# Nanobody mutants against a bacterial YCII-related domain-containing protein

The target was a YCII-related domain-containing protein from bacteria, possibly one domain of a longer chain; the binder was a nanobody.

Target sequence: MNEYALIMRHEDGTKIASPEQMQIWMKQTMDWIGSIAAQNKFVSGTGLPFDDALVVHSNNMVTNGPFGEIKETIGGFVIVKAESAHEAAEFAKGCPVLQGEGNTMEVRRIAKNDGTHQKFKRPL
Starting nanobody sequence: QVQLVESGGGLVQAGGSLRLSCVVSGSISDNTVMGWYRQAPGKQRELVAAITSSGTEFYVDSVKGRFTISKDNAKKTVYLQMNSLKPEDTADYFCNLRPILNPREQVWGQGTQVTVSS

The two are predicted to dock like this:
Amino acid sequence: MNEYALIMRHEDGTKIASPEQMQIWMKQTMDWIGSIAAQNKFVSGTGLPFDDALVVHSNNMVTNGPFGEIKETIGGFVIVKAESAHEAAEFAKGCPVLQGEGNTMEVRRIAKNDGTHQKFKRPL
Amino acid sequence: QVQLVESGGGLVQAGGSLRLSCVVSGSISDNTVMGWYRQAPGKQRELVAAITSSGTEFYVDSVKGRFTISKDNAKKTVYLQMNSLKPEDTADYFCNLRPILNPREQVWGQGTQVTVSS
């Protein structure tokens, strides 16, 4: 059993939908997460609002965010338990974000803390 | 505080039916999953069925087609209708309420015993 990040990439829903439509999408998303949680396979997750976002560059310049082109910006993520990336991708297929043309769910395995020297020397 | 009280367990012959009830006291948020778990002697507690606040249902394979989860929001009650019972369904059955975004705040009932005689 591994953990996978399911990364939602989409445009800012507040710019394309009414408050009523946003409530519908939020309820659908919570139901989707609930279906995974009902199987004891949901770990955590959060939305990442598009406002109050910045990008810090390697030259220490700070510019307005969020980072990425329209529909390539990360809008949220969930963490799930699965035996493989393919199983995690089956969970991702249920996400309401995929109702939007051009939106994606990226499936990424989360590194285990297994005592290797890789990737754990950086701050979180 | 949220509390869960199960009822409806008992002794039944194989092929029989039972309906379990789980009454919730206190406030229930809209973002919860409620479910039934069971634990046979010497075994780990396992999920049986679950229902989301919007009514989406999940069943483990061993009970699909025989068990039905449902809820009555007005009565704050979740039901498990168990049909075609088998001896392997013998266990303590526990109701669970789990906030989706705060699963450590989950609540368990005290359980109700189901015994299926061969």

Residues are numbered sequentially along each chain. All structures and binding effects described here were computed, not measured; they are plausible predictions and nothing more.

The site ran along a target helix from Met30 to Gln39, then through Asn40 and Phe42 to strand residue Val43. Small or greasy residues (Gly34, Ala37, Ala38) sat among polar ones (Asp31, Gln39, Asn40). In the starting nanobody, Asn31 and Val33 of CDR1 met Met30 and the Gly34/Ala38 surface. From CDR2, Ala50, Thr52 and Phe58 lay against the helix, and Ser54 hydrogen-bonded to Asp31. Framework Leu47 touched Gln39. In CDR3, Arg98 hydrogen-bonded to Asn40 and to the backbone of Ala37, while Ile100 and Leu101 covered Met30.

Each mutant below was built on the baseline, meaning the best design up to that point.

## 1. Thr32Ile/Phe58Tyr

This mutant joined a CDR1 substitution, Thr32Ile, to a CDR2 substitution, Phe58Tyr. It was predicted to improve binding and became the new baseline. Residue 32 had no steady target contact before or after. Tyr58 kept Phe58's place against target Ala38 and Gln39; its added hydroxyl may suit this partly polar spot. Ile100 lost its contact with Met30, and the two substitutions' effects could not be separated.

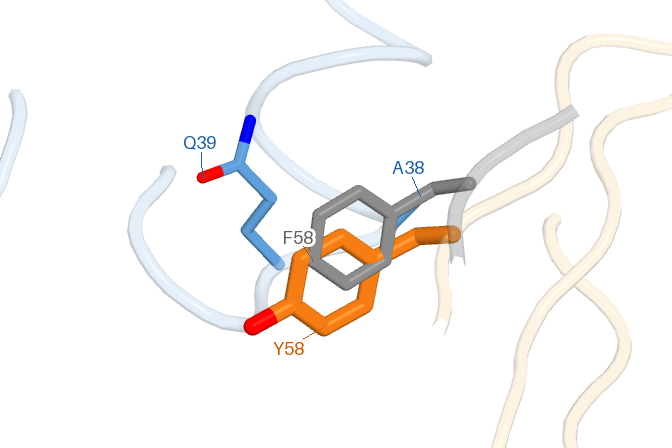
Close-up of Phe58Tyr near target Ala38 and Gln39, with the old side chain in gray, the new one in orange and the target residues in blue. Throughout, dashed lines are the polar contacts of just the one model drawn; the discussion ignores those that don't recur across predictions.

## 2. Val33Phe/Thr52Ile

Val33Phe in CDR1 was combined with Thr52Ile in CDR2. The modelled interaction became far weaker, and the baseline stayed. There, Val33 had rested on target Ala37 and Ala38, and Thr52 on Gly34. The mutant's placement was too uncertain to read new contacts from. Phe is much bulkier than Val, so crowding at position 33 is a possible cause, though Thr52Ile may have contributed.

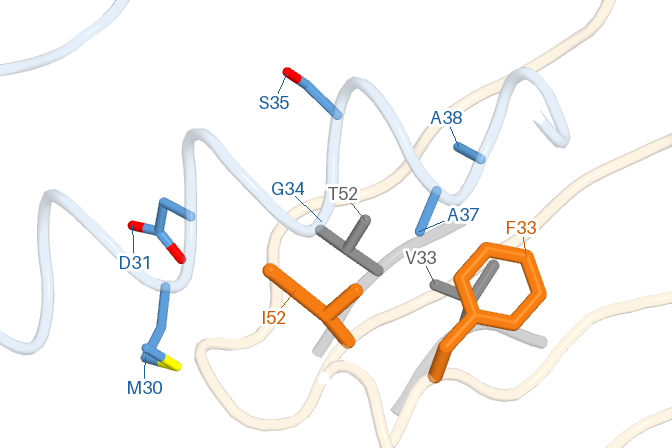
Close-up of Val33Phe and Thr52Ile, with target residues Met30, Asp31, Gly34, Ser35, Ala37 and Ala38.

## 3. Ser54Tyr/Tyr58Leu

Both substitutions, Ser54Tyr and Tyr58Leu, fell in CDR2. Binding was predicted to be impaired, so the baseline was kept. Ser54 had only grazed target Asp31, whereas Tyr54 lay against Lys27 and Asp31. Leu58 moved to Ser35, giving up Ala38 and Gln39. The binder's Thr52 gained contacts with Asp31, including a hydrogen bond, and its Tyr37 side chain hydrogen-bonded to the backbone of Ala38. Against that, Val33 lost Ala37 and Ala38, and Ala50 lost Ala38. Leu has neither the ring nor the hydroxyl of Tyr, which may have cost the binder its hold at position 58.

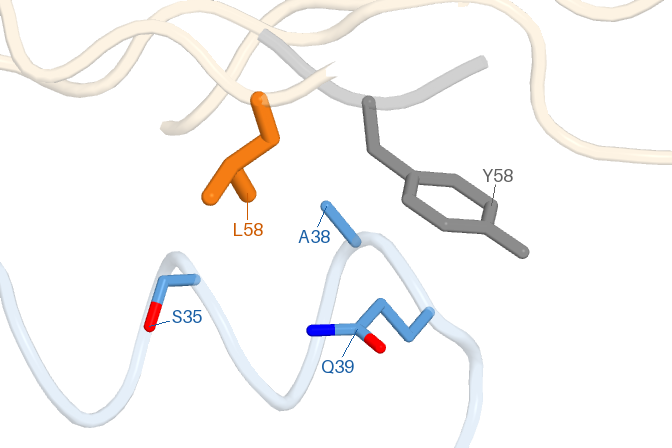
Close-up of Tyr58Leu, with target residues Ser35, Ala38 and Gln39.

## 4. Ile100Val/Leu101Asn

Two neighbours in CDR3 changed together: Ile100Val and Leu101Asn. The predicted loss of binding was large, and the baseline did not move. In it, Ile100 had nestled against target Gly34, Ala37 and Phe42, and Leu101 against Met30 and Phe42. No trustworthy arrangement emerged for the mutant. Polar Asn is a poor match for greasy Met30 and Phe42, a likely part of the problem, but the pair was never split.

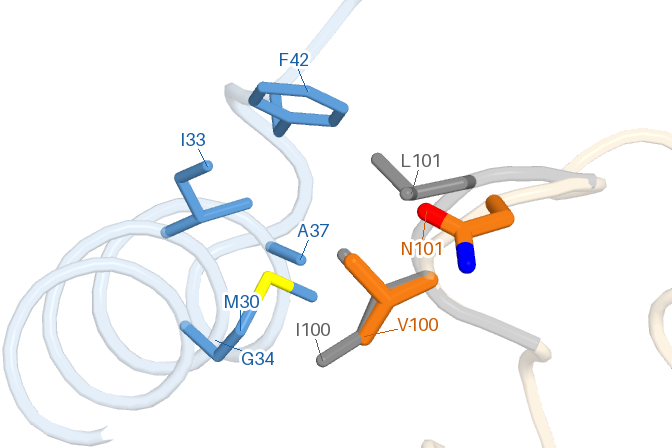
Close-up of Ile100Val and Leu101Asn, with target residues Met30, Ile33, Gly34, Ala37 and Phe42.

## 5. Thr52Val/Ile100Leu

Here Thr52Val in CDR2 accompanied Ile100Leu in CDR3. This mutant was also predicted to bind far more weakly, leaving the baseline unchanged. Thr52 had touched target Gly34, and Ile100 had covered Gly34, Ala37 and Phe42. Both replacements are close in size to the originals, and the model gave no dependable new contacts. Val does lack the hydroxyl of Thr, but the contacts do not explain so large a drop.

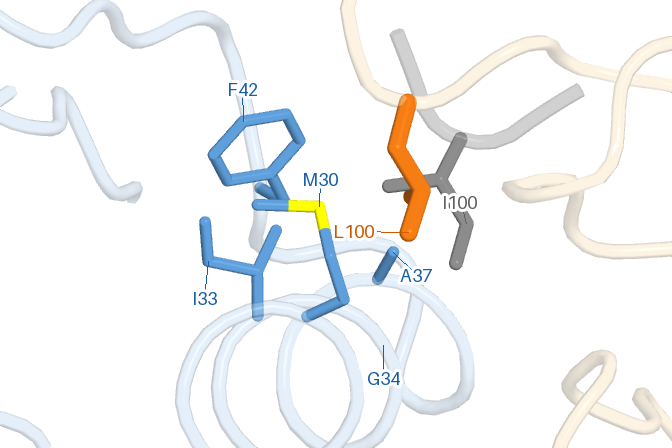
Close-up of Ile100Leu, with target residues Met30, Ile33, Gly34, Ala37 and Phe42.

## 6. Ser54Lys/Arg98Ser

Ser54Lys placed a positive charge in CDR2, while Arg98Ser removed one from CDR3. The modelled interaction weakened greatly, and the baseline stood. Ser54 had made only slight contact with target Asp31, and Arg98 had hydrogen-bonded to Asn40. Lys might have been expected to attract Asp31, but the mutant's pose was too unsure to show it. Ser is much shorter than Arg and probably could not replace the bond to Asn40.

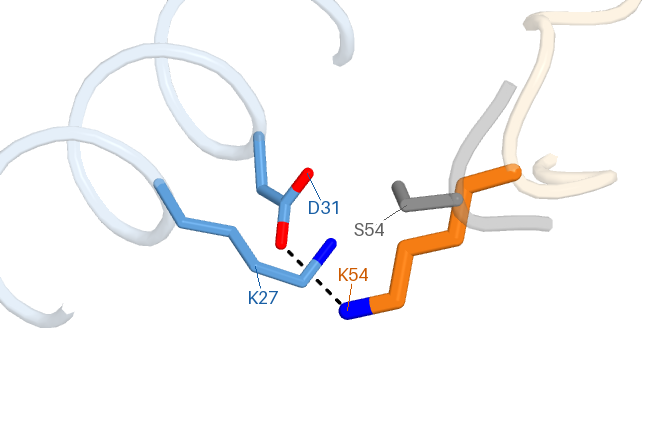
Close-up of Ser54Lys, with target residues Lys27 and Asp31.

## 7. Thr56Ile

A single CDR2 substitution, Thr56Ile, made up this mutant. It was predicted to improve binding and became the new baseline. Thr56 had rested on target Ser35; Ile56 kept that contact and added one with Asp31. The larger greasy side chain probably covered more of the helix surface. With nothing else changed, the gain belongs to this substitution.

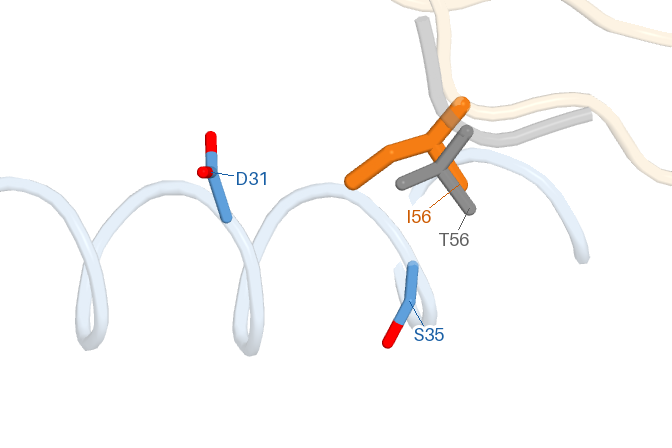
Close-up of Thr56Ile, with target residues Asp31 and Ser35.

## 8. Ser54Gly/Ile100Val

Ser54Gly in CDR2 was paired with Ile100Val in CDR3. Binding was predicted to be far poorer, and the baseline was retained. Ser54 had hydrogen-bonded to target Asp31; Gly54 still did so, but through its backbone. Val100 exchanged Ala37 and Phe42 for Met30, Ile33 and Gly34. Elsewhere on the binder, Thr52 gained a hydrogen bond to Asp31 and a contact with Ser35, and Val33 swapped Ala37 for Gly34. Leu47 lost Gln39, and Tyr58 lost Ala38. Val is smaller than Ile, which may have let the interface shift.

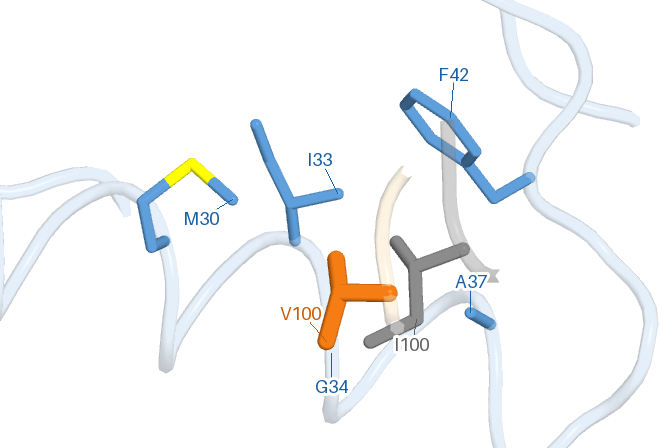
Close-up of Ile100Val, with target residues Met30, Ile33, Gly34, Ala37 and Phe42.

## 9. Tyr58His/Pro103Val

Tyr58His in CDR2 came with Pro103Val in CDR3. This mutant was predicted to impair binding, so it was not carried forward. His58 still lay on target Ala38 and Gln39, residue 103 only brushed Val43 either way, and Ile100 even gained Ile33 and Gly34. The listed contacts therefore do not account for the loss. One possibility is that His, with a smaller and more polar ring, filled the spot less well than Tyr.

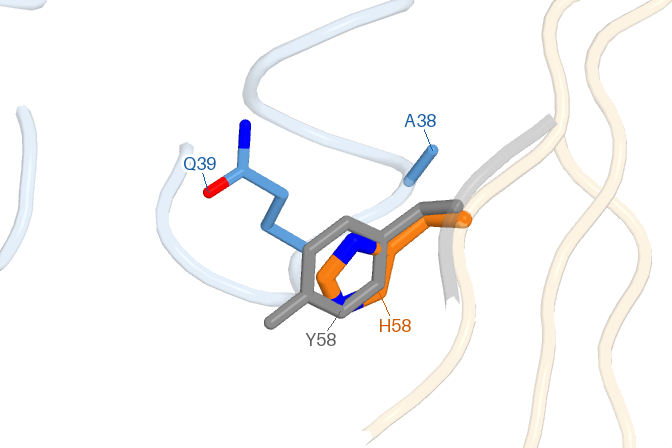
Close-up of Tyr58His, with target residues Ala38 and Gln39.

## 10. Val33Ser/Pro103Thr

Val33Ser in CDR1 was joined by Pro103Thr in CDR3. The modelled interaction was much weaker, and the baseline held. Val33 had lain on target Ala37 and Ala38, while Pro103 had scarcely met Val43. The new side chains could not be placed reliably. Ser is smaller and more polar than Val, so it probably offered the two alanines less greasy surface.

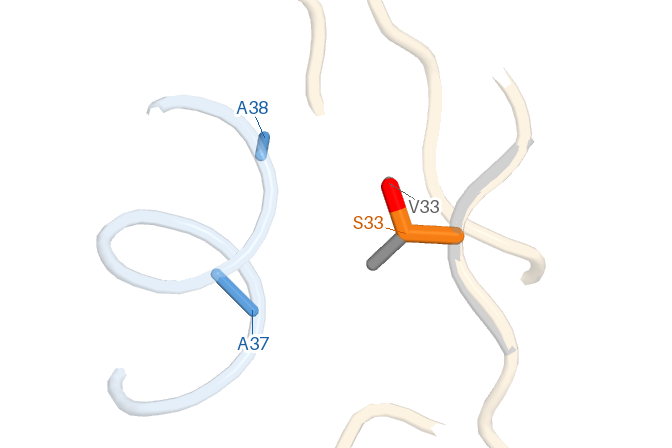
Close-up of Val33Ser, with target residues Ala37 and Ala38.

## 11. Thr52Asn/Ile56Leu

Thr52Asn and Ile56Leu both altered CDR2. A large loss of binding was predicted, and the baseline remained. Thr52 had touched target Gly34, and Ile56 had covered Asp31 and Ser35. No convincing pose replaced those contacts. Asn is larger and more polar than Thr, which may have suited the space at Gly34 poorly; the share due to Ile56Leu is unknown.

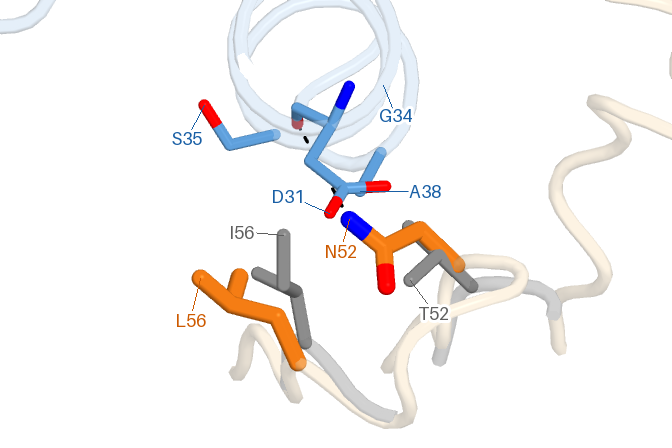
Close-up of Thr52Asn and Ile56Leu, with target residues Asp31, Gly34, Ser35 and Ala38.

## 12. Val33Trp/Arg98Asn

Val33Trp enlarged a CDR1 side chain, and Arg98Asn shortened one in CDR3. Binding was predicted to be severely impaired, with no change of baseline. Val33 had sat on target Ala37 and Ala38, and Arg98 had hydrogen-bonded to Asn40. The model could not position the mutant with confidence. The great bulk of Trp and the lost length and charge of Arg are both plausible causes.

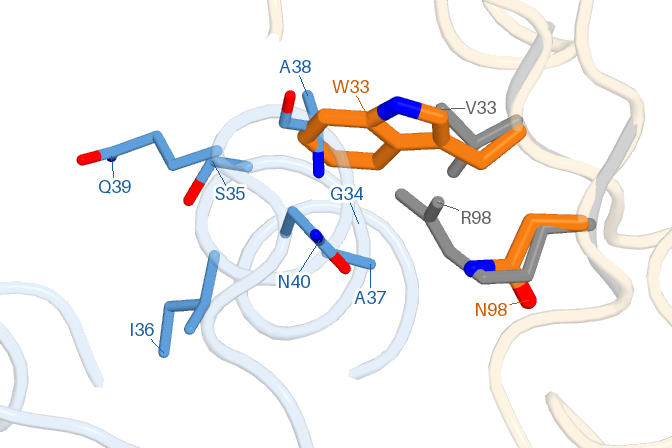
Close-up of Val33Trp and Arg98Asn, laid onto the earlier design's pose, with target residues Gly34, Ser35, Ile36, Ala37, Ala38, Gln39 and Asn40.

## 13. Asn31Glu/Ser54Gly

Asn31Glu in CDR1 was tried with Ser54Gly in CDR2. The modelled interaction became weaker, and the baseline was kept. Glu31 rested on target Met30 just as Asn31 had. Gly54, however, had no steady contact, whereas Ser54 had hydrogen-bonded to Asp31. Losing that polar side chain is the likeliest reason for the decline.

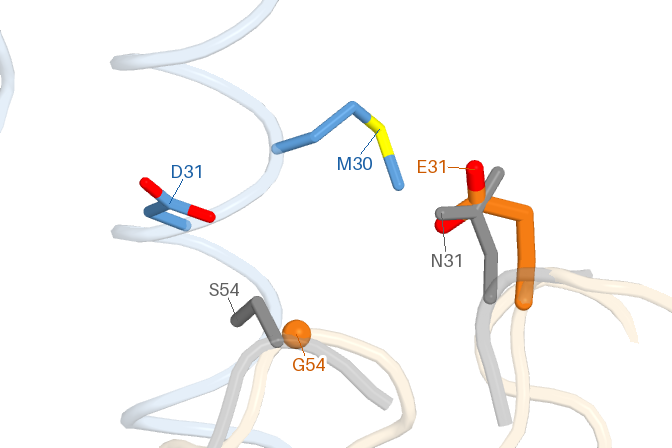
Close-up of Asn31Glu and Ser54Gly, with target residues Met30 and Asp31.

## 14. Asn31Glu/Met34Val

This mutant combined two CDR1 substitutions, Asn31Glu and Met34Val. It was predicted to improve binding and became the new baseline. Glu31 again kept the contact with target Met30, and residue 34 had no steady target contact before or after. The contacts do not explain the gain, nor do they show which substitution produced it.

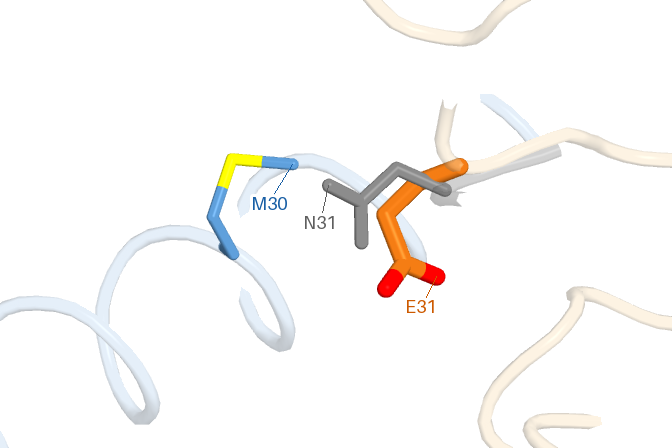
Close-up of Asn31Glu, with target residue Met30.

## 15. Tyr58Arg/Arg98Met

Tyr58Arg brought a positive charge into CDR2, and Arg98Met took one out of CDR3. Binding was predicted to be far weaker, and the baseline stayed. Arg58 still lay on target Ala38 and Gln39. Arg98 had hydrogen-bonded to and rested on Asn40; Met98 touched Ala37 instead. Ile100 traded Ala37 for Met30, Leu101 lost Phe42, and Pro103 gained it. Met cannot replace Arg's charged, hydrogen-bonding group, a probable contributor to the loss.

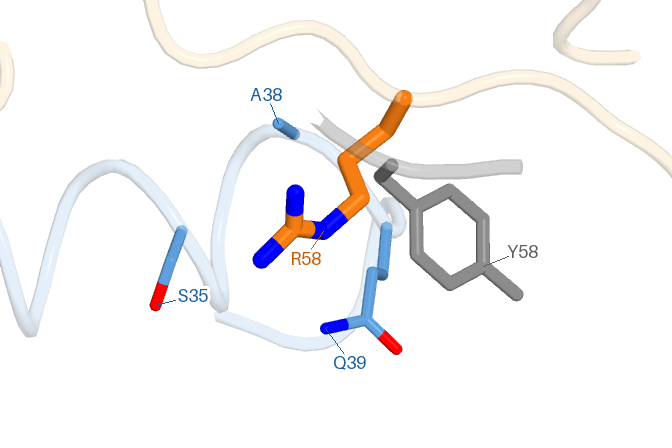
Close-up of Tyr58Arg, with target residues Ser35, Ala38 and Gln39.

## The best design

The best design overall was the Asn31Glu/Met34Val mutant, which also carried Thr32Ile, Phe58Tyr and Thr56Ile. Its binding was predicted to be far stronger than the starting nanobody's, through an interface modelled with moderate confidence.

Final nanobody sequence: QVQLVESGGGLVQAGGSLRLSCVVSGSISDEIVVGWYRQAPGKQRELVAAITSSGIEYYVDSVKGRFTISKDNAKKTVYLQMNSLKPEDTADYFCNLRPILNPREQVWGQGTQVTVSS

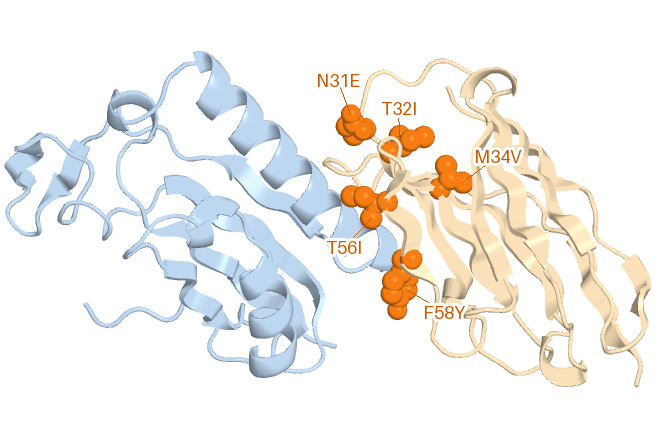
The whole final complex, with the target in pale blue, the binder in pale orange and the side chains that differ from the start as orange spheres.

## What this target wants from a binder

The predictions favored a snug, mostly greasy surface against the helix, held at its edges by a few polar contacts.

At the centre, position 33 favored Val against Ala37 and Ala38: Phe, Trp and Ser all came with large predicted losses. Position 52 favored Thr beside Gly34 over Ile, Val or Asn. In CDR3, Ile100 fared better than Val or Leu, and a greasy Leu101 suited Met30 and Phe42 better than Asn appeared to. All these alternatives were tested in pairs, so the blame at any one position remains uncertain.

Position 58 favored Tyr over Leu, His and Arg, and probably over Phe. His and Arg kept its contacts with Ala38 and Gln39 yet fared worse, so touching the right residues was not enough. Position 56 gave the clearest lesson: Ile, tested alone, improved on Thr against Asp31 and Ser35.

Among the polar contacts, Arg98 at Asn40 looked hard to replace, since Ser, Asn and Met all accompanied large losses. A small polar Ser54 near Asp31 was favored over Gly, Tyr and Lys. Glu31 was compatible with Met30, but its own benefit was not isolated.

The predictions therefore advise against swapping Val33 for something bulky or polar, trimming Arg98, or reshaping Ile100, even conservatively. Leu47 and Ala50 also touched the helix, but neither was varied, so their preferences remain open.